# Fitting a nanobody to a mannose-specific PTS IIB component

How does a binder grip a surface that mixes exposed backbone, small polar groups, charges of both signs and scattered hydrophobic side chains? Polar groups need well-placed partners to repay the water they lose, while nonpolar patches need a matching shape. That is the problem posed by this site on the mannose-specific IIB component of a phosphotransferase system (PTS) from Chloroflexota.

Target sequence: MSVMHVRMDNRLIHGQILVSWNSHYKIDHLIVTNDKVANDPLQITLLKAVTPIGAKVSVLTVEDCVKYCLSPEAEKENIFVIAKMPEDGLELVERGLSIPVLNLGNQAFVRNSKKLSNTVFLTEDGVKALKKIHEKGIKITCRMMPTDAEGEFWPTIEKTFPEWTK

The binder is a 119-residue nanobody, starting from: QVQLQESGGGLVQSGGSLRLSCAASRNISSFIFMGWYRQAPGNQRELVASIINSGRTNYVDSVKGRFTISRDIAENTVYLQMNSLNPEDTAVYYCKGNNVDGGRFLRYWGKGTQVTVSS

The predicted pose of the binder on its target:
């Protein structure tokens, strides 16, 4: 398996953040994964056009992302995965992606979300997905930049949303 | 520099069992991922089973219920217990480890051990 990092960021590609992660890792292949995005040709075209690094870019359903990452072709690539939301991160793991850490990145405000931090708002479904990720023994970080602390963030999530983690 | 060395391969009859070992020259707890791969003649190398640093395991469908990956951190060793072997499991089995060192994503492969399952 050649996936270096999985980031959950609902902006998908944000230039300054991605350039920083590319400086930290050498990214050969950027995979954006979310089922709705992967079925929207306009979003695919825009994502490929705005990517500020020289990596190959794919926009895949979650199922196809995992299938590719487990394929022999993927073994020679340094793969960075961007999922849109925590539910996508859970599905990646449930479909067999073997990654020890999922990074909770930007999650913008939406209806029925609550604030975790200035850049992270979570819905009940998002928090329940993060709980399931945690219960599978996968570390959850909350890092915008590669220099941010790598500590387990689940205790903070649980404390912030006690009604949604029961 | 990390060296991985596989052992435990051999010839076994269909329905039999083998246990592969992958000894690491350095502490395996530093690996974010360790896995067993196999390559049959004329095929590409494929992932078979994996274990991450938390102890969580994953398997490809063709080996679920028959193969078990495990590790012994004190012995710096990862194992593959292979039960109910059939001739289609015949392949060279490779151990792989990944870590991040100084911001670099590093890959370490063993040299492989042959498993042959006779009908």
């Amino acid at each position: 398996m050649s996936v270096m990092h999985v980031r959950m960021d609902n902006r998908l590609i944000h230039g300054q953040i991605l350039v920083s992660w590319n400086s930290h890792y050498k990214i050969d292949h950027l995979i954006v994964t979310n089922d709705k995005v992967a079925n929207d040709p306009l979003q695919i075209t825009l994502l490929k056009a705005v990517t500020p690094i020289g990596a190959k870019v794919s926009v895949l359903t979650v199922e196809d992302c995992v299938k590719y990452c487990l394929s022999p072709e993927a073994e020679k690539e340094n793969i960075f995965v961007i999922a849109k939301m925590p539910e996508d991160g859970l599905e990646l793991v449930e479909r067999g992606l073997s990654i020890p850490v999922l990074n909770l990145g930007n999650q913008a405000f939406v209806r029925n979300s609550k604030k975790l931090s200035n850049t992270v708002f979570l819905t009940e479904d998002g928090v329940k997905a993060l709980k399931k990720i945690h219960e599978k023994g996968i570390k959850i970080t909350c890092r915008m930049m590669p220099t941010d602390a790598e500590g387990e963030f689940w205790p903070t999530i649980e404390k912030t949303f006690p009604e949604w983690t029961k | 520099q990390v060296q991985l060395q596989e052992s435990g391969g051999g010839l076994v009859q269909s329905g039999g069992s083998l246990r592969l070992s992958c000894a690491a020259s350095r502490n395996i707890s530093s690996f974010i991922f360790m896995g067993w791969y196999r390559q049959a003649p004329g095929n590409q190398r494929e992932l078979v089973a994996s274990i991450i640093n938390s102890g969580r395991t994953n398997y490809v469908d063709s080996v679920k219920g028959r193969f078990t990956i495990s590790r012994d951190i004190a012995e710096n060793t990862v194992y593959l217990q292979m039960n109910s072997l059939n001739p289609e499991d015949t392949a060279v089995y490779y151990c792989k480890g990944n870590n991040v060192d100084g911001g670099r994503f590093l890959r370490y492969w063993g040299k492989g051990t042959q498993v042959t399952v006779s009908s």

Residues are numbered sequentially along each chain, without an antibody numbering scheme. All structures and binding outcomes here are computed, and none has been checked by experiment.

In the starting model, the binder's CDR2 lies against the target's G96 to P100 stretch and reaches K136 to I138. CDR3 and framework residues meet the target's N-terminus and its P72 to N78 region. Each mutant is built on, and compared with, the best design so far, called the template.

## 1. F33G

F33G in CDR1 is predicted to impair binding severely. The template's phenylalanine rests against target M1 and S98, whereas the mutant cannot be placed on the target with confidence. Glycine removes the whole side chain and loosens the backbone, and either effect could be responsible. The starting design remains the template.

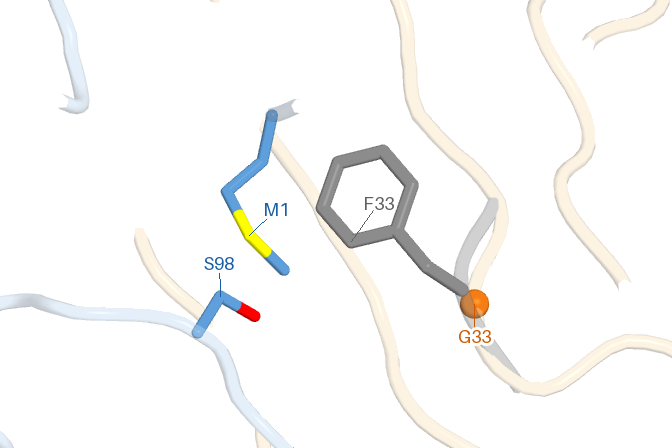
F33G beside target M1 and S98, with the mutant laid onto the template's pose, the old side chain gray, the new one orange and target residues blue. The close-ups each come from a single predicted structure, whose polar contacts are dashed; only those that persist from model to model count as bonds in the text.

## 2. S50D, R56T and G103L

Together, S50D, R56T and G103L bring a large predicted loss of binding. In the template, binder S50 hydrogen-bonds to target S98, R56 lies against target K136 and I138, and G103 grazes target H24 and Y25. No reliable complex emerges. Burying an aspartate at position 50 could be costly, but the three substitutions cannot be separated, and none is kept.

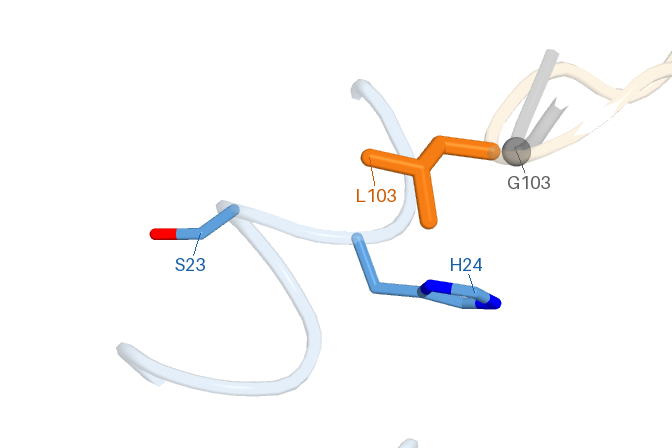
G103L near target S23 and H24, overlaid on the template's pose.

## 3. I32Y, N58R and F105N

The combination of I32Y, N58R and F105N is also predicted to impair binding greatly. Binder I32 only brushes target P100, but N58 contacts target G96 and hydrogen-bonds to S98, while F105 covers target S2 and M4. The mutant's placement is uncertain. A bulky charge at 58 or lost nonpolar surface at 105 might be to blame, and the template stands.

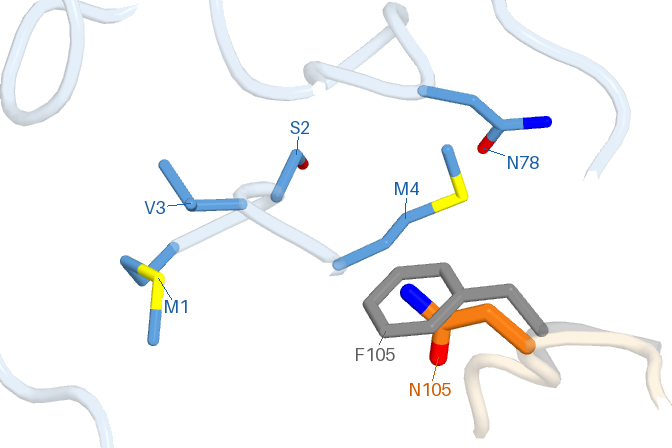
F105N, overlaid on the template's pose, with target M1 to M4 and N78.

## 4. R56D, N98S and G103D

Predicted binding falls sharply with R56D, N98S and G103D. Aspartate at 56 might seem a natural partner for target K136, and binder N98 and G103 make only glancing contact, with target M1 and with H24 and Y25 respectively. Yet no credible pose results. The old contacts do not explain the size of the loss, and all three substitutions are dropped.

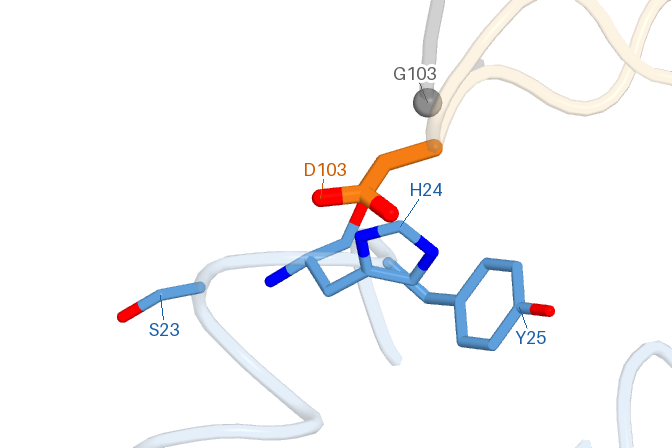
G103D near target S23, H24 and Y25, overlaid on the template's pose.

## 5. N58Q

On its own, N58Q is predicted to impair this template's binding severely. The asparagine sits against target G96 and hydrogen-bonds to S98, while the glutamine mutant has no dependable pose. One extra methylene may put the amide out of register in this background, although there are no trustworthy new contacts to confirm it. The template keeps N58.

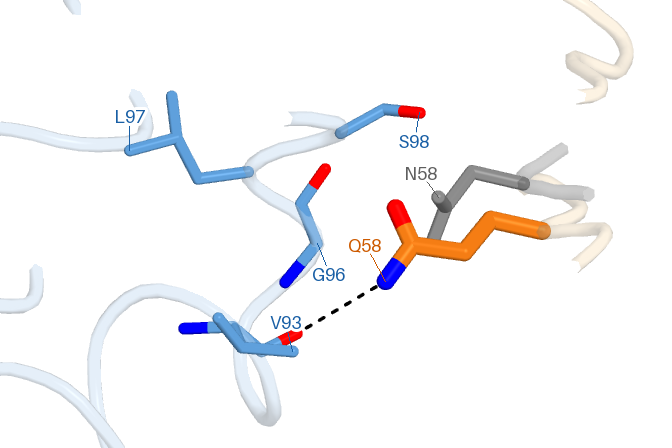
N58Q with target V93, G96, L97 and S98.

## 6. N53R, G103V and F105Y

A mutant carrying N53R, G103V and F105Y is predicted to bind far less well. Binder N53 and G103 lie at the margins, near target P100 and near H24 and Y25, while F105 leans on target S2 and M4. Every substitution adds bulk, and the modelled complex becomes unreliable. Crowding is possible, but no single cause can be assigned, and the mutant is set aside.

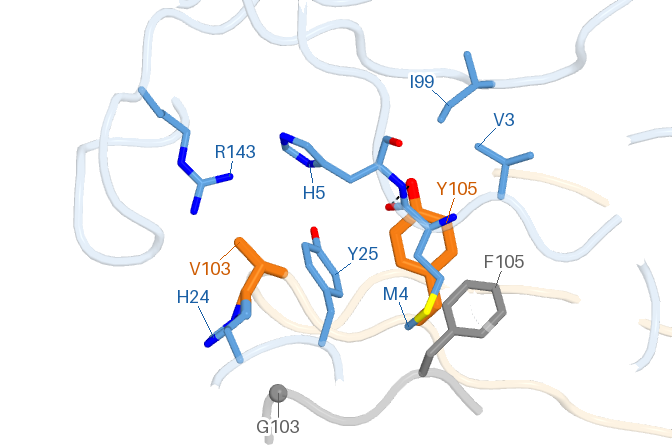
F105Y and G103V among target residues including M4, H24, Y25 and R143.

## 7. R56Y

R56Y in CDR2 is predicted to improve binding greatly. The arginine lies against target K136 and I138, bringing its positive charge close to the lysine's. Tyrosine keeps the K136 contact and trades I138 for target V93.

The likely benefit is twofold: repulsion disappears, and a flat ring suits both the valine and the hydrocarbon stem of the lysine. Threonine and aspartate also remove the positive charge but lack such a surface, though they were tested only alongside other changes. This mutant becomes the template.

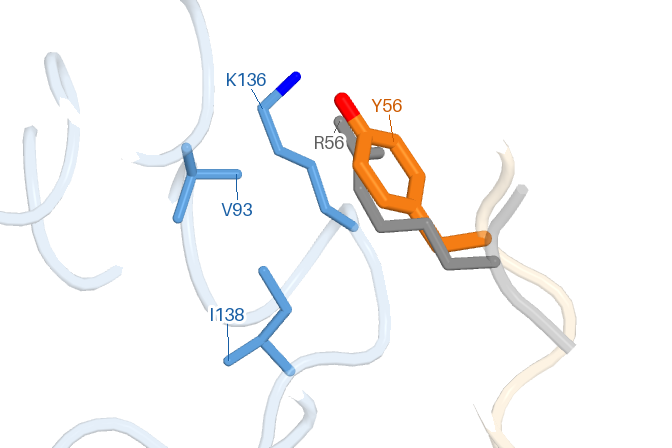
R56Y with target V93, K136 and I138.

## 8. F33T, N98H and G103R

With F33T, N98H and G103R, the prediction is impaired binding. Threonine at 33 gives up the ring's packing on target M1 and S98, only skimming S98 and P100. Histidine at 98 loses the hydrogen bond that this template's asparagine makes to the target M1 backbone.

Binder R103 gains backbone hydrogen bonds with target S23 and H24 and lies against H24 and K26, while binder V100 picks up target M4. These gains apparently fail to offset the losses, so the R56Y template stays.

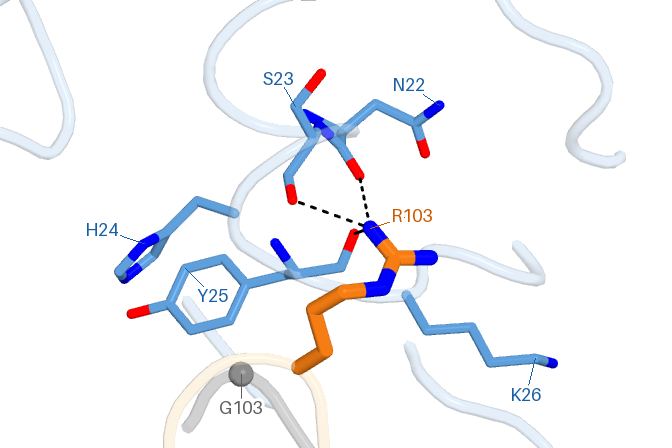
G103R alongside target N22 to K26.

## 9. G103T

G103T in CDR3 is predicted to impair binding. Glycine makes only faint contact with target M4, H24, Y25 and K26. Threonine settles against H24, but binder V100 loses its packing on target Y25. A side chain here may shift a loop that fits better with glycine's freedom, so the new contact comes at a price. G103 is retained.

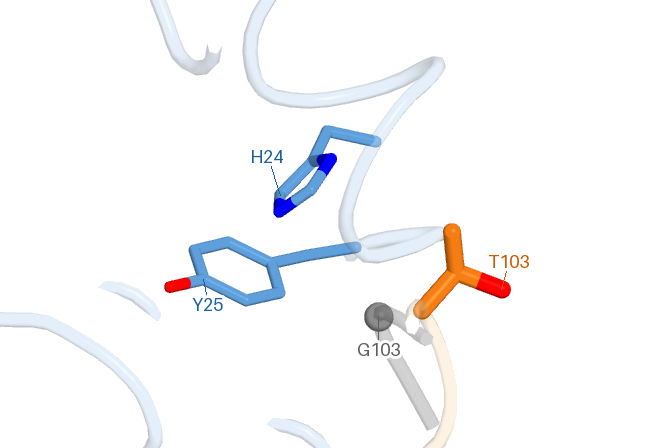
G103T next to target H24 and Y25.

## 10. I32Q, Y56F and F105H

Binding is predicted to suffer when I32Q, Y56F and F105H are combined. Each new residue keeps its predecessor's partners: target P100 for Q32, V93 and K136 for F56, and S2 and M4 for H105, which adds a hydrogen bond to the S2 backbone. Elsewhere, binder V100 gains target M4, and binder I52 loses target P100. That loss may matter, but the contacts give no clear explanation. The template is unchanged.

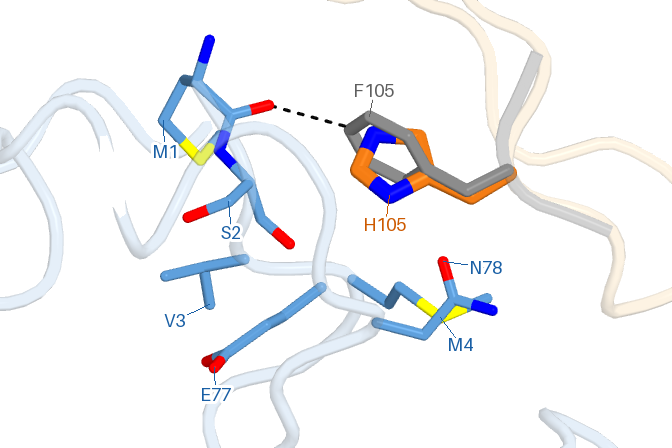
F105H with target M1 to M4, E77 and N78.

## 11. R107T

R107T in CDR3 is predicted to impair binding drastically. The arginine hydrogen-bonds to target S2 and N78 and to the backbone of E75 and E77, bridging separate stretches of the chain. With threonine, no convincing complex is found. Its short side chain probably cannot replace the reach and multiple donors of arginine, which stays in the template.

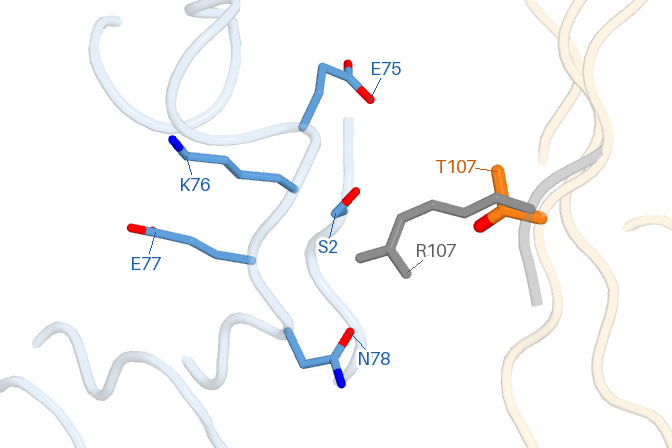
R107T, overlaid on the template's pose, with target S2 and E75 to N78.

## 12. F33L, V100Q and G103H

The trio F33L, V100Q and G103H is predicted to impair binding. Binder Q100 keeps valine's contact with target Y25 and adds a hydrogen bond to it, while H103 goes beyond glycine's light touch to pack and hydrogen-bond with target H24. However, L33 largely withdraws from target M1 and S98, and binder N98 loses its bond to the M1 backbone. New bonds at the rim seem a poor exchange, and the mutant is not kept.

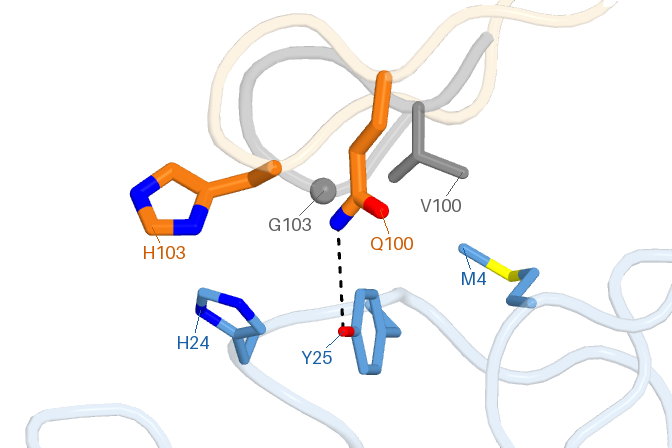
G103H and V100Q near target M4, H24 and Y25.

## 13. F33V

F33V leaves predicted binding essentially unchanged. Valine loses the contact with target M1 and only grazes S98, so the ring is evidently dispensable in this template. That cautions against blaming position 33 for the losses in mutants 8 and 12. Glycine's failure may reflect flexibility, the absence of any side chain or the earlier background. With no clear gain, F33 stays.

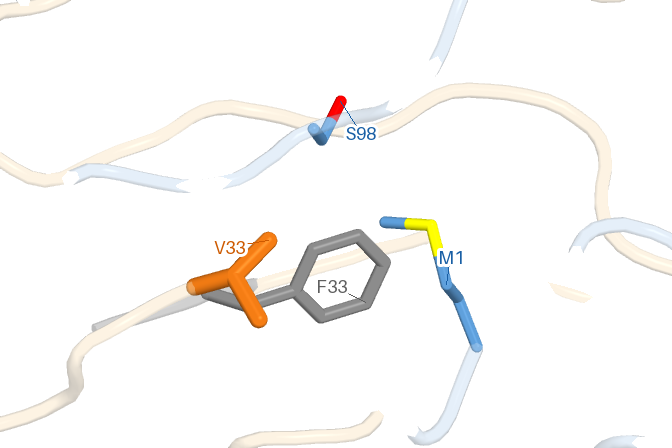
F33V beside target M1 and S98.

## 14. I32S, N58Q and F105L

Made together, I32S, N58Q and F105L are predicted to improve binding. Binder S32 still contacts target P100, and L105 still covers target S2 and M4. Binder Q58 exchanges the hydrogen bond to target S98 for one to the V93 backbone, while lying against G96 and S98.

N58Q alone was strongly unfavorable in the starting design. Perhaps Y56, which also contacts target V93, now helps the longer amide find its place, but the accompanying substitutions could equally matter. None earns the credit alone, and all three enter the template.

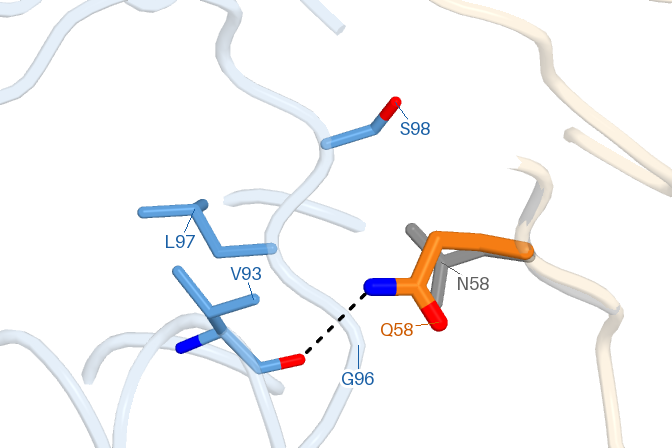
N58Q with target V93, G96, L97 and S98.

## 15. I52R

A large drop in predicted binding follows I52R in CDR2. The isoleucine nestles against target S98, I99 and P100, and the mutant has no trustworthy pose. Arginine probably fits this largely nonpolar patch badly, and it could bring positive charge back near target K136. The template keeps I52.

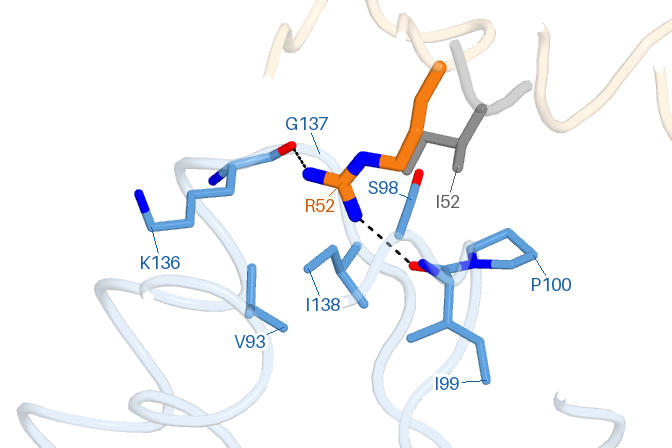
I52R with target V93, S98 to P100 and K136 to I138.

## 16. S50Y, G103K and R107H

S50Y, G103K and R107H are jointly predicted to impair binding severely. They replace the small serine bonded to target S98, the glycine near target H24, and the arginine linking target S2 to the E75 to N78 stretch. The complex cannot be modelled with confidence. Losing R107 may suffice, given mutant 11, although the other changes could contribute. None is adopted.

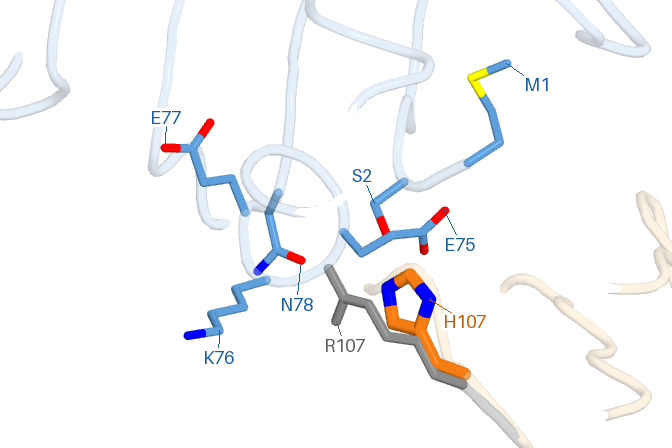
R107H, overlaid on the template's pose, with target M1, S2 and E75 to N78.

## What this target wants from a binder

The best design is mutant 14, carrying I32S, R56Y, N58Q and F105L. Its interface is modelled with confidence, and it is predicted to bind far better than the starting design.

Its sequence is: QVQLQESGGGLVQSGGSLRLSCAASRNISSFSFMGWYRQAPGNQRELVASIINSGYTQYVDSVKGRFTISRDIAENTVYLQMNSLNPEDTAVYYCKGNNVDGGRLLRYWGKGTQVTVSS

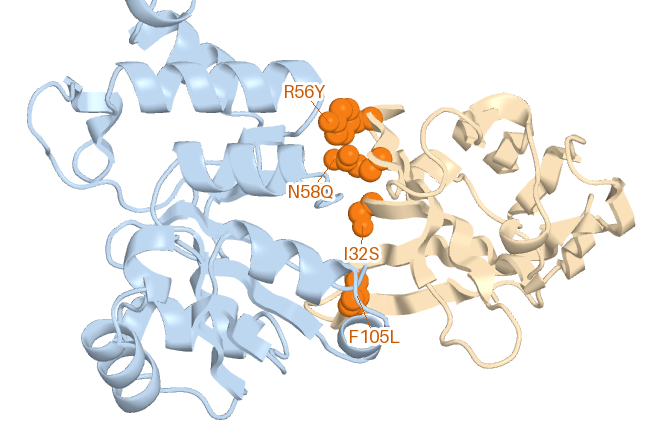
The final complex, with the target pale blue, the binder pale orange and side chains that differ from the start as orange spheres.

In the binder's CDR2, the predictions favor tyrosine at 56 against target V93 and K136, a compact hydrophobic residue at 52 against target S98 to P100, and probably a small hydrogen-bonding residue at 50. An amide suits position 58, with the preferred length depending on context.

In CDR3, they favor arginine at 107 to bridge target S2 and the E75 to N78 stretch, glycine at 103, and apparently a nonpolar residue at 105 over target M4. Binder Y37 and K96 both engage the target's M1 backbone and E75, K96 through a salt bridge to the latter, though neither was varied. Position 33 accepts phenylalanine or valine.

The predictions argue against positive charge near target K136, glycine at binder position 33, shortening R107, and enlarging position 103 to collect contacts around target H24. Extra hydrogen bonds are no guarantee of better predicted binding, and a substitution that is unfavorable in one template can belong to an improvement in another.